Improving a minibinder against an Escherichia coli DUF2441 protein

The target is a DUF2441 domain-containing protein from Escherichia coli.

Target sequence: MRYVASIGHETAKHFCTYVRELIWESVRTSEFPELPSRQKCIWLTKGEDNLHYWIERLGRPAEQITVFKVLPDGRMHTTSETHLSGDAESYLESVEKSRRYWRGEIDNPLHQEILFEGTMLVVSKVSI

Starting minibinder: VRRRRGVRVRATRRPGSGPFAYVVVERDGAPLDASKDLANLDVPEEEDDEDEVYLPLDALRPR

Computed backbone of the complex, before any changes:
């Protein structure tokens, strides 16, 4: 019983993530087409506090993470991961969160994320 | 005009792979082997702390 319920829960979470990403991309293409796509971009961090926040959030031992200093040359969008949080919300609520995300609304710079498409100059390796 | 030292690359997510795709790093249009080519990039250790610090290659993905 619990094994079947656990598999169902994981499947539902994957589907909810998939649906959210479709909504985010639909809003981007319609209202913010100049911004990088979450489906094609990479993510960057900025500043020491934001870097350490994301290292901890990713849950890997720091010695298994390679960090580079880069100078990006391309399309960038700075926003907050906090807009992605939320369960069991309506379609309209999801669309509104997406718009705040694409407008780049940031209440706490610690939680920022940067979408990037393009080339970058890899300047140095960083010791964590 | 001063040239910035470093190695220029292009990093993208693999097309059509969804949110769990891996990042492809390319130099001169050819993919780099992340375990060897990135480890052997001819870049110095931290000499300039005003630059942005990025790219844990195997850790980035949407929530």
């Amino acid at each position: 019983m619990r094994y079947v319920a656990s598999i169902g829960h994981e499947t539902a979470k994957h589907f909810c993530t998939y649906v959210r990403e479709l909504i985010w991309e639909s809003v981007r293409t319609s209202e913010f087409p100049e911004l990088p796509s979450r489906q094609k971009c990479i993510w960057l961090t900025k500043g020491e506090d934001n870097l350490h926040y994301w290292i901890e959030r990713l849950g890997r031992p720091a010695e298994q993470i390679t960090v580079f200093k880069v100078l990006p040359d391309g399309r960038m969008h700075t926003t907050s991961e906090t807009h992605l949080s939320g369960d069991a919300e309506s379609y309209l609520e999801s669309v509104e969160k997406s718009r705040r995300y694409w407008r780049g609304e940031i209440d706490n710079p610690l939680h920022q994320e940067i979408l990037f498409e393009g080339t970058m100059l890899v300047v140095s390796k960083v010791s964590i | 005009v001063r040239r910035r030292r470093g190695v220029r690359v292009r990093a993208t997510r693999r097309p059509g792979s969804g949110p769990f795709a891996y990042v492809v790093v390319e130099r001169d249009g050819a993919p780099l082997d992340a375990s060897k080519d990135l480890a052997n990039l001819d870049v110095p250790e931290e000499e300039d702390d005003e630059d942005e610090v990025y790219l844990p290659l195997d850790a980035l993905r949407p929530r």

Nothing here has been measured; every structure and outcome is a computed prediction.

The first step changes the binder by Arg4Lys and Glu52Leu, and predicted affinity for the target worsens. One loop change keeps a positive charge, while the other trades an acid for a hydrocarbon. Neither design can be placed reliably on the target, so contacts cannot explain the loss. The starting design remains the incumbent, the best so far.

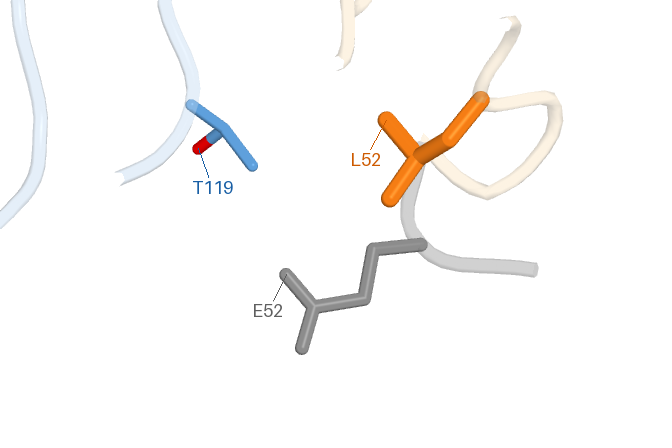
Glu52Leu near target Thr119, with the old binder laid onto the new pose, the old side chain gray, the new one orange and target residues blue. These views use one predicted model apiece and draw its polar contacts as dashes; the text counts only contacts that most of the models share.

With Asp51His and Arg63Lys, the binder is predicted to underperform the incumbent. These loop changes remove a negative charge and swap the basic group at the end of the chain. The binding mode is still uncertain, and both are dropped.

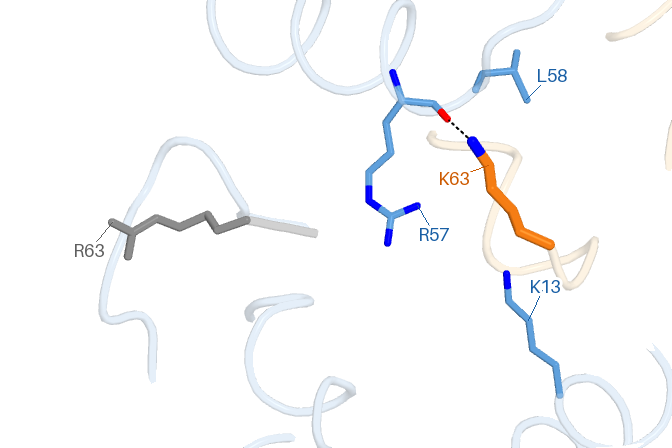
Arg63Lys near target Lys13, Arg57 and Leu58, with the old binder laid onto the new pose.

Applying Val43Ile and Tyr54Gln yields a binder computed to be roughly equivalent to the incumbent. A loop residue grows slightly and the third strand loses an aromatic ring, but no dependable interface emerges. The starting design stays.

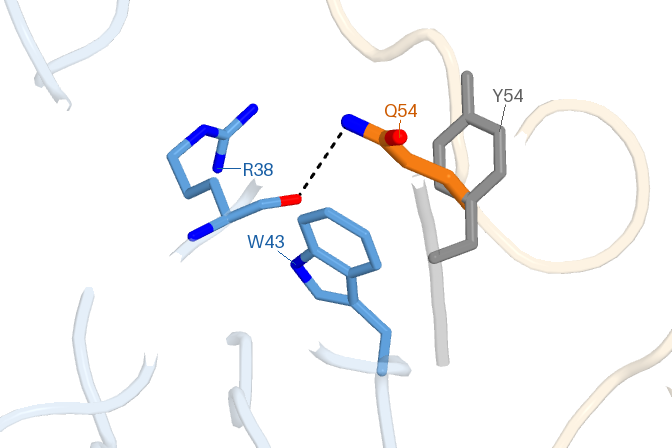
Tyr54Gln near target Arg38 and Trp43, with the old binder laid onto the new pose.

For Glu45Asp with Asp48Tyr, the modelled interface is better than the incumbent's. The binder now has a definite position. Its Tyr48 lies against target Glu48, Leu51, His52, Val126 and Ser127, and hydrogen-bonds to the Ser127 backbone, whereas its Asp45 only grazes target Lys125. An aromatic ring plausibly suits this partly nonpolar patch better than an acid, which target Glu48 could repel, although the paired changes cannot be separated. Both are carried forward.

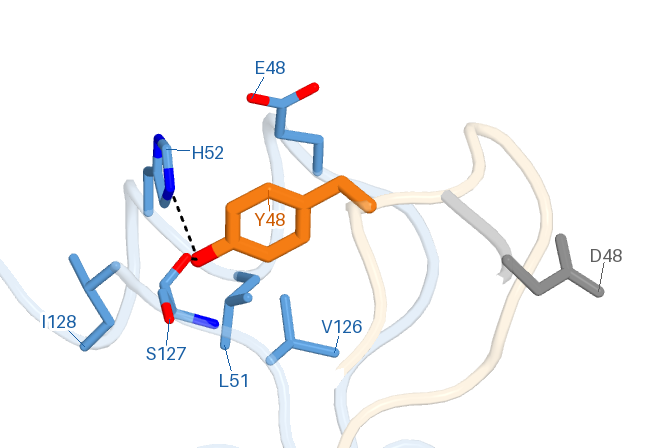
Asp48Tyr among target Glu48, Leu51, His52, Val126 and Ser127, with the old binder laid onto the new pose.

For the variant with Tyr48Asp and Val53Arg, expected affinity falls relative to the new incumbent. The tyrosine ring is gone, and a long, charged side chain replaces a valine that nestles against target Leu44, Val70 and Pro72. Either could explain why the binder's placement becomes uncertain again. Neither is kept.

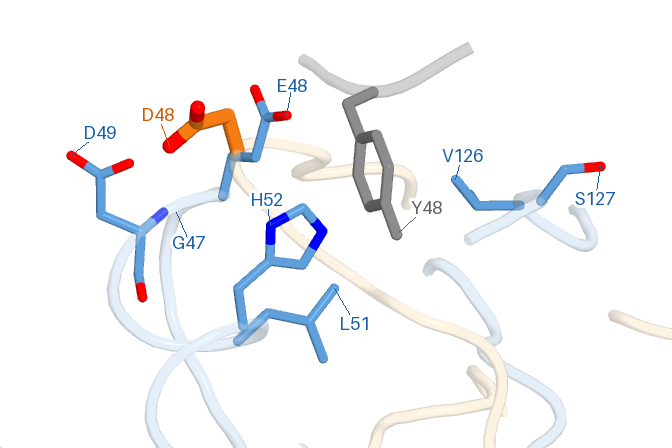
Tyr48Asp near target Glu48, Leu51, His52 and Val126, with the variant overlaid on the earlier pose.

Relative to the incumbent, Pro44Tyr and Leu57Gln weaken the predicted association. Binder Pro44 and Leu57 make backbone hydrogen bonds with target Lys125 and Thr66, respectively, and Leu57 also rests on target Phe68. The variant has no clear binding mode. Losing proline may loosen the loop, and a polar amide may be a poor partner for the phenyl ring.

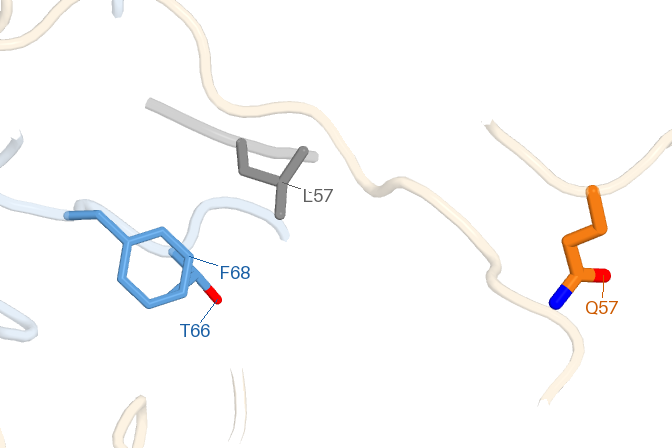
Leu57Gln beside target Thr66 and Phe68, overlaid on the earlier pose.

The next step introduces Arg8Phe and Tyr48Val, and predicted affinity worsens sharply. In the incumbent, Arg8 on the first strand hydrogen-bonds to target Thr119 and lies along it and Leu121. Phenylalanine has no side-chain donor, and valine lacks the reach and hydroxyl of Tyr48. Either loss may contribute to the variant's failure to settle on the target.

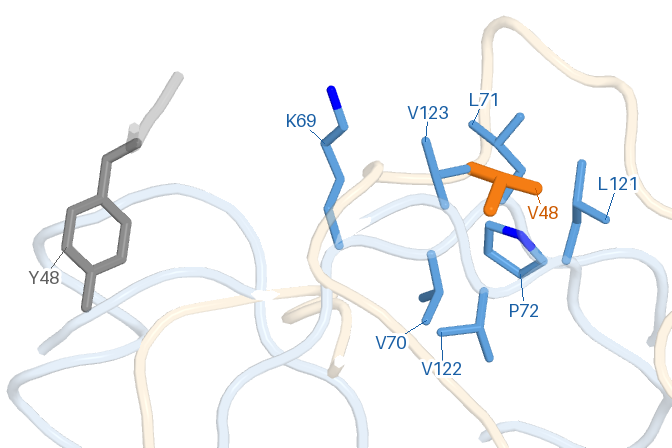
Tyr48Val overlaid on the earlier pose, with target Lys69 to Pro72 and Leu121 to Val123.

Assessed with Arg13Asn and Leu55Tyr, the binder falls far short of the incumbent in the prediction. Binder Arg13 hydrogen-bonds to the backbone of target Arg38 and Gln39 and leans on Trp43, while binder Leu55 fits against target Leu44 and Met120. Asparagine may be too short for the first role and tyrosine too bulky for the second, though the variant's own contacts are unresolved.

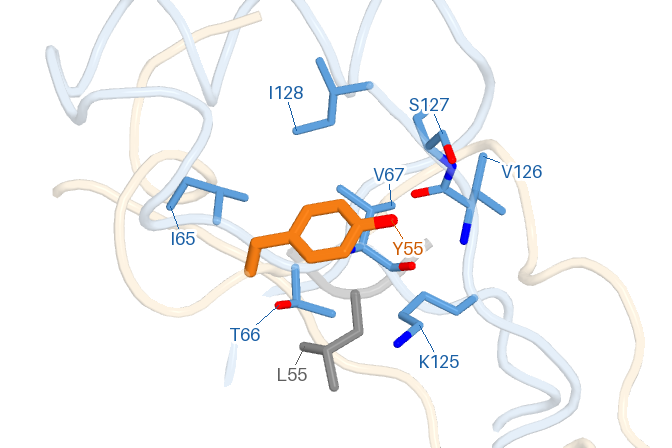
Leu55Tyr overlaid on the earlier pose, with target Ile65 to Val67 and Lys125 to Ile128.

Val9Arg and Thr12Ser, applied to the incumbent, yield a much looser predicted binder with no reliable placement. Binder Val9 meets target Met120 backbone to backbone and packs against Met120 and Val122, whereas binder Thr12 merely brushes target Lys40 and Ile42. Putting a charge on that nonpolar surface seems the likelier cause, but it is not tested alone.

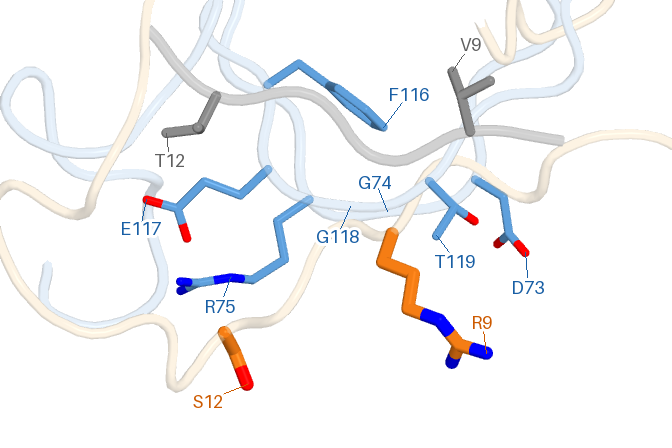
Val9Arg and Thr12Ser overlaid on the earlier pose, with target Asp73 to Arg75 and Phe116 to Thr119.

For Arg5Met with Leu41Tyr, the modelled interface is far worse than the incumbent's. Binder Arg5 only skims target Val122 and Val123, but binder Leu41 sits against Val122. A larger ring with a polar tip may fit this contact badly; the variant's position is too uncertain to confirm it.

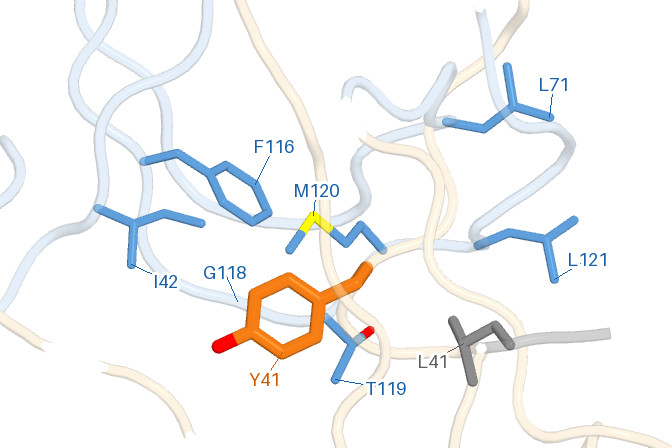
Leu41Tyr overlaid on the earlier pose, with target Ile42, Leu71, Phe116, Met120 and Leu121.

For the variant with Arg8Gly and Glu52Gln, expected affinity falls steeply, and the binder loses its defined position. Glycine removes the side chain that meets target Thr119 and Leu121, and tends to destabilize strands. Binder Glu52 makes a backbone hydrogen bond with target Gly47 and lies against Lys69, so neutralizing it may also cost some electrostatic attraction.

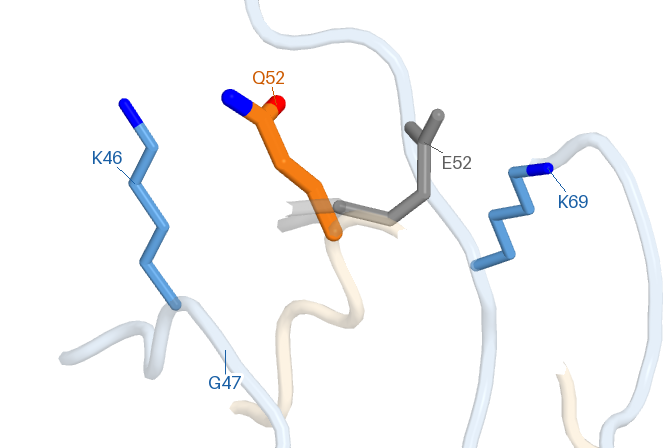
Glu52Gln beside target Lys46, Gly47 and Lys69.

Relative to the incumbent, Phe20Tyr and Glu46Asp greatly weaken the computed association. Binder Phe20 touches target Trp54 and Leu58, while binder Glu46 forms a salt bridge with target Lys69 and hydrogen bonds with Ser124 and Lys125. The added hydroxyl may be unwelcome among nonpolar residues, or the shorter acid may fit poorly in this particular design. Without a trustworthy pose, the cause stays open.

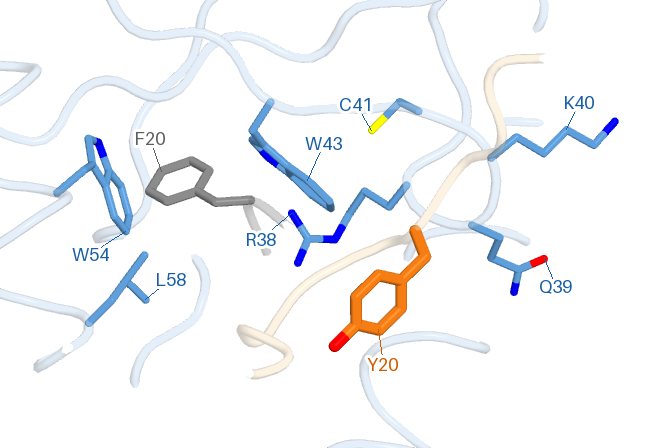
Phe20Tyr near target Trp43, Trp54 and Leu58, overlaid on the earlier pose.

The next step makes Pro44Asp and Asp58His, and predicted affinity worsens greatly. Histidine gives up the negative charge with which binder Asp58 forms a salt bridge to target Arg60. Proline's restraint on the loop beside target Lys125 is also removed again. Both could help explain why no stable arrangement is found.

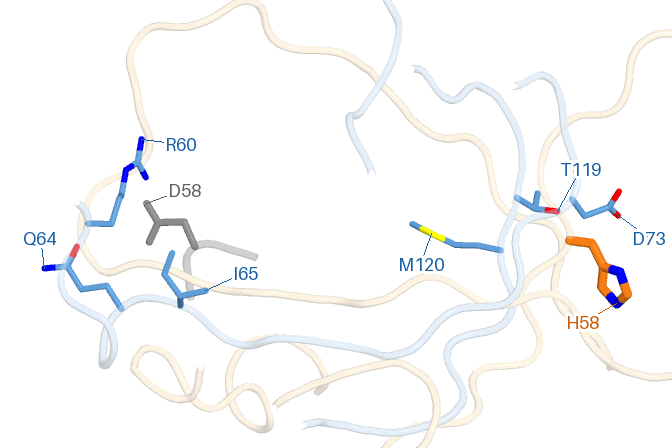
Asp58His overlaid on the earlier pose, with target Arg60, Gln64 and Ile65.

With Asp45Phe and Tyr48Asp, the binder is predicted to underperform the incumbent by a wide margin. Binder Asp45 has little contact to lose, whereas Tyr48 spans target Leu51, His52 and Val126. Each variant that removes this tyrosine loses its clear binding mode, which suggests an anchoring role, although a second change is always present.

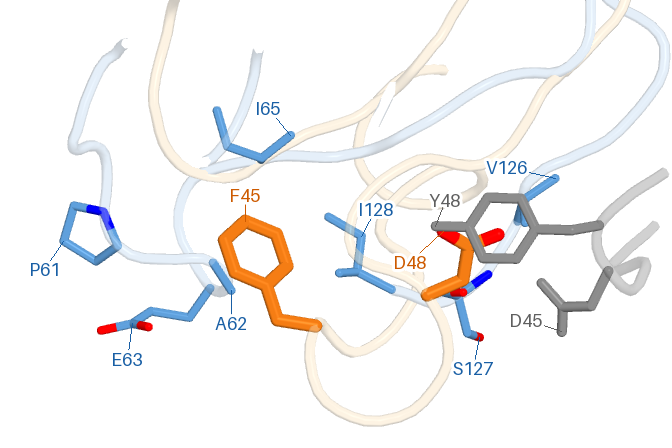
Tyr48Asp and Asp45Phe overlaid on the earlier pose, with target Pro61 to Glu63, Ile65 and Val126 to Ile128.

Applying Leu57Val and Leu60Ser yields a much tighter predicted binder. Val57 keeps the backbone hydrogen bond to target Thr66 and the packing against Phe68. Leu60 only grazes target Gln64, and Ser60 makes no consistent contact here. The contacts therefore do not explain so large a gain; valine's preference for strands and a more polar loop residue are possible contributors. This variant becomes the incumbent.

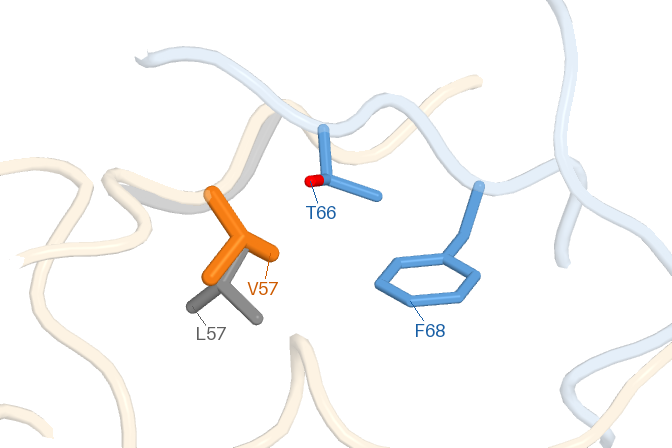
Leu57Val beside target Thr66 and Phe68.

For Leu41Phe with Val53Glu, the modelled interface is far worse than the new incumbent's, and its geometry becomes uncertain. Binder Val53 lies against target Leu44 and Val70, where glutamate, like arginine earlier, would bring a charge to a nonpolar surface. Phenylalanine at binder position 41, like tyrosine, may crowd target Val122. Both changes are discarded.

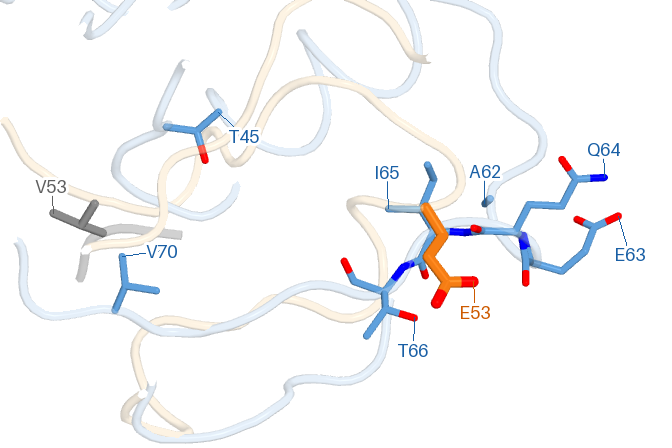
Val53Glu overlaid on the earlier pose, with target Thr45, Ala62 to Thr66 and Val70.

For the variant with Glu46Asp and Pro56Ile, expected affinity rises relative to the incumbent. Asp46 preserves the salt bridge to target Lys69 and the hydrogen bonds to Ser124 and Lys125, so the shorter acid is tolerated here, which casts more suspicion on Phe20Tyr in the earlier pairing. Ile56 retains proline's contacts with target Thr45 and Leu51 and extends to Trp54 and Ile55 on the target helix. Elsewhere, binder Leu55 gains packing against target Phe68, while binder Arg10 loses it against target Gly118. Broader nonpolar contact and a more regular strand may explain the gain, though neither change is isolated. Both are kept.

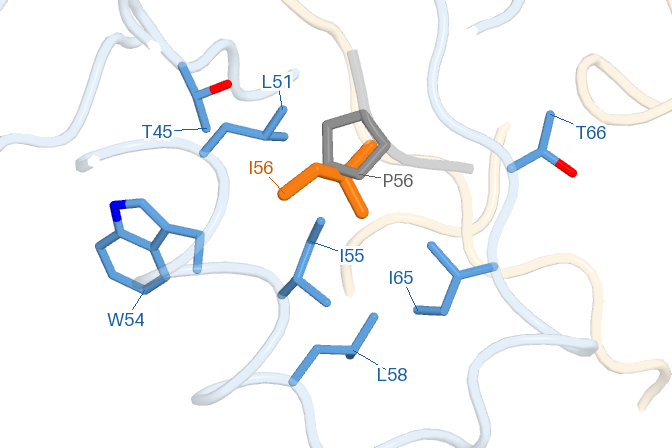
Pro56Ile among target Thr45, Leu51, Trp54 and Ile55.

The best design overall carries Glu45Asp, Glu46Asp, Asp48Tyr, Pro56Ile, Leu57Val and Leu60Ser. It is predicted to be far better than the start, with a confidently modelled interface.

Final sequence: VRRRRGVRVRATRRPGSGPFAYVVVERDGAPLDASKDLANLDVPDDEYDEDEVYLIVDASRPR

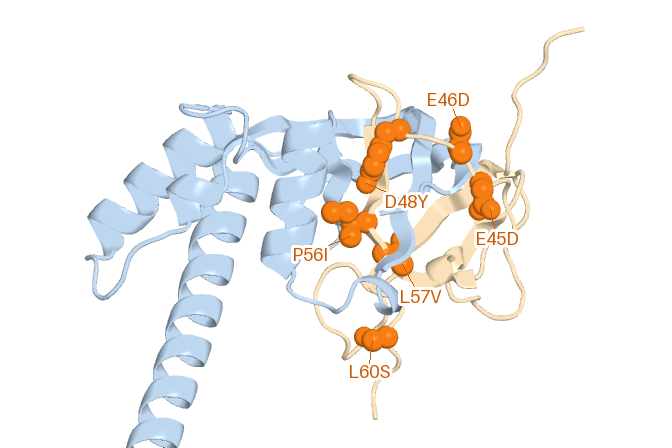
The final complex, with the target pale blue, the binder pale orange and side chains that differ from the start as orange spheres.

The predictions favor a binder that pairs its backbone with this target's strands: binder Val7 and Val9 with target Val122 and Met120, and binder Val53, Leu55 and Val57 with target Val70, Phe68 and Thr66. Aliphatic side chains suit binder positions 9, 41, 53, 55, 56 and 57. Aromatic rings extend the interface, with Tyr48 and Tyr54 against target Leu51 and Val126, and Phe20 against target Trp43 and Leu58.

Around that core, the favored design keeps acids at positions 46 and 58 facing target Lys69 and Arg60, and arginines at 8 and 13 reaching target Thr119 and the backbone around Gln39. The predictions disfavor charges at binder positions 9 and 53, aromatic rings at 41 and 55, and giving up Tyr48, Phe20, Pro44 or those polar anchors. Because every step pairs two changes, each preference for a single position remains an inference.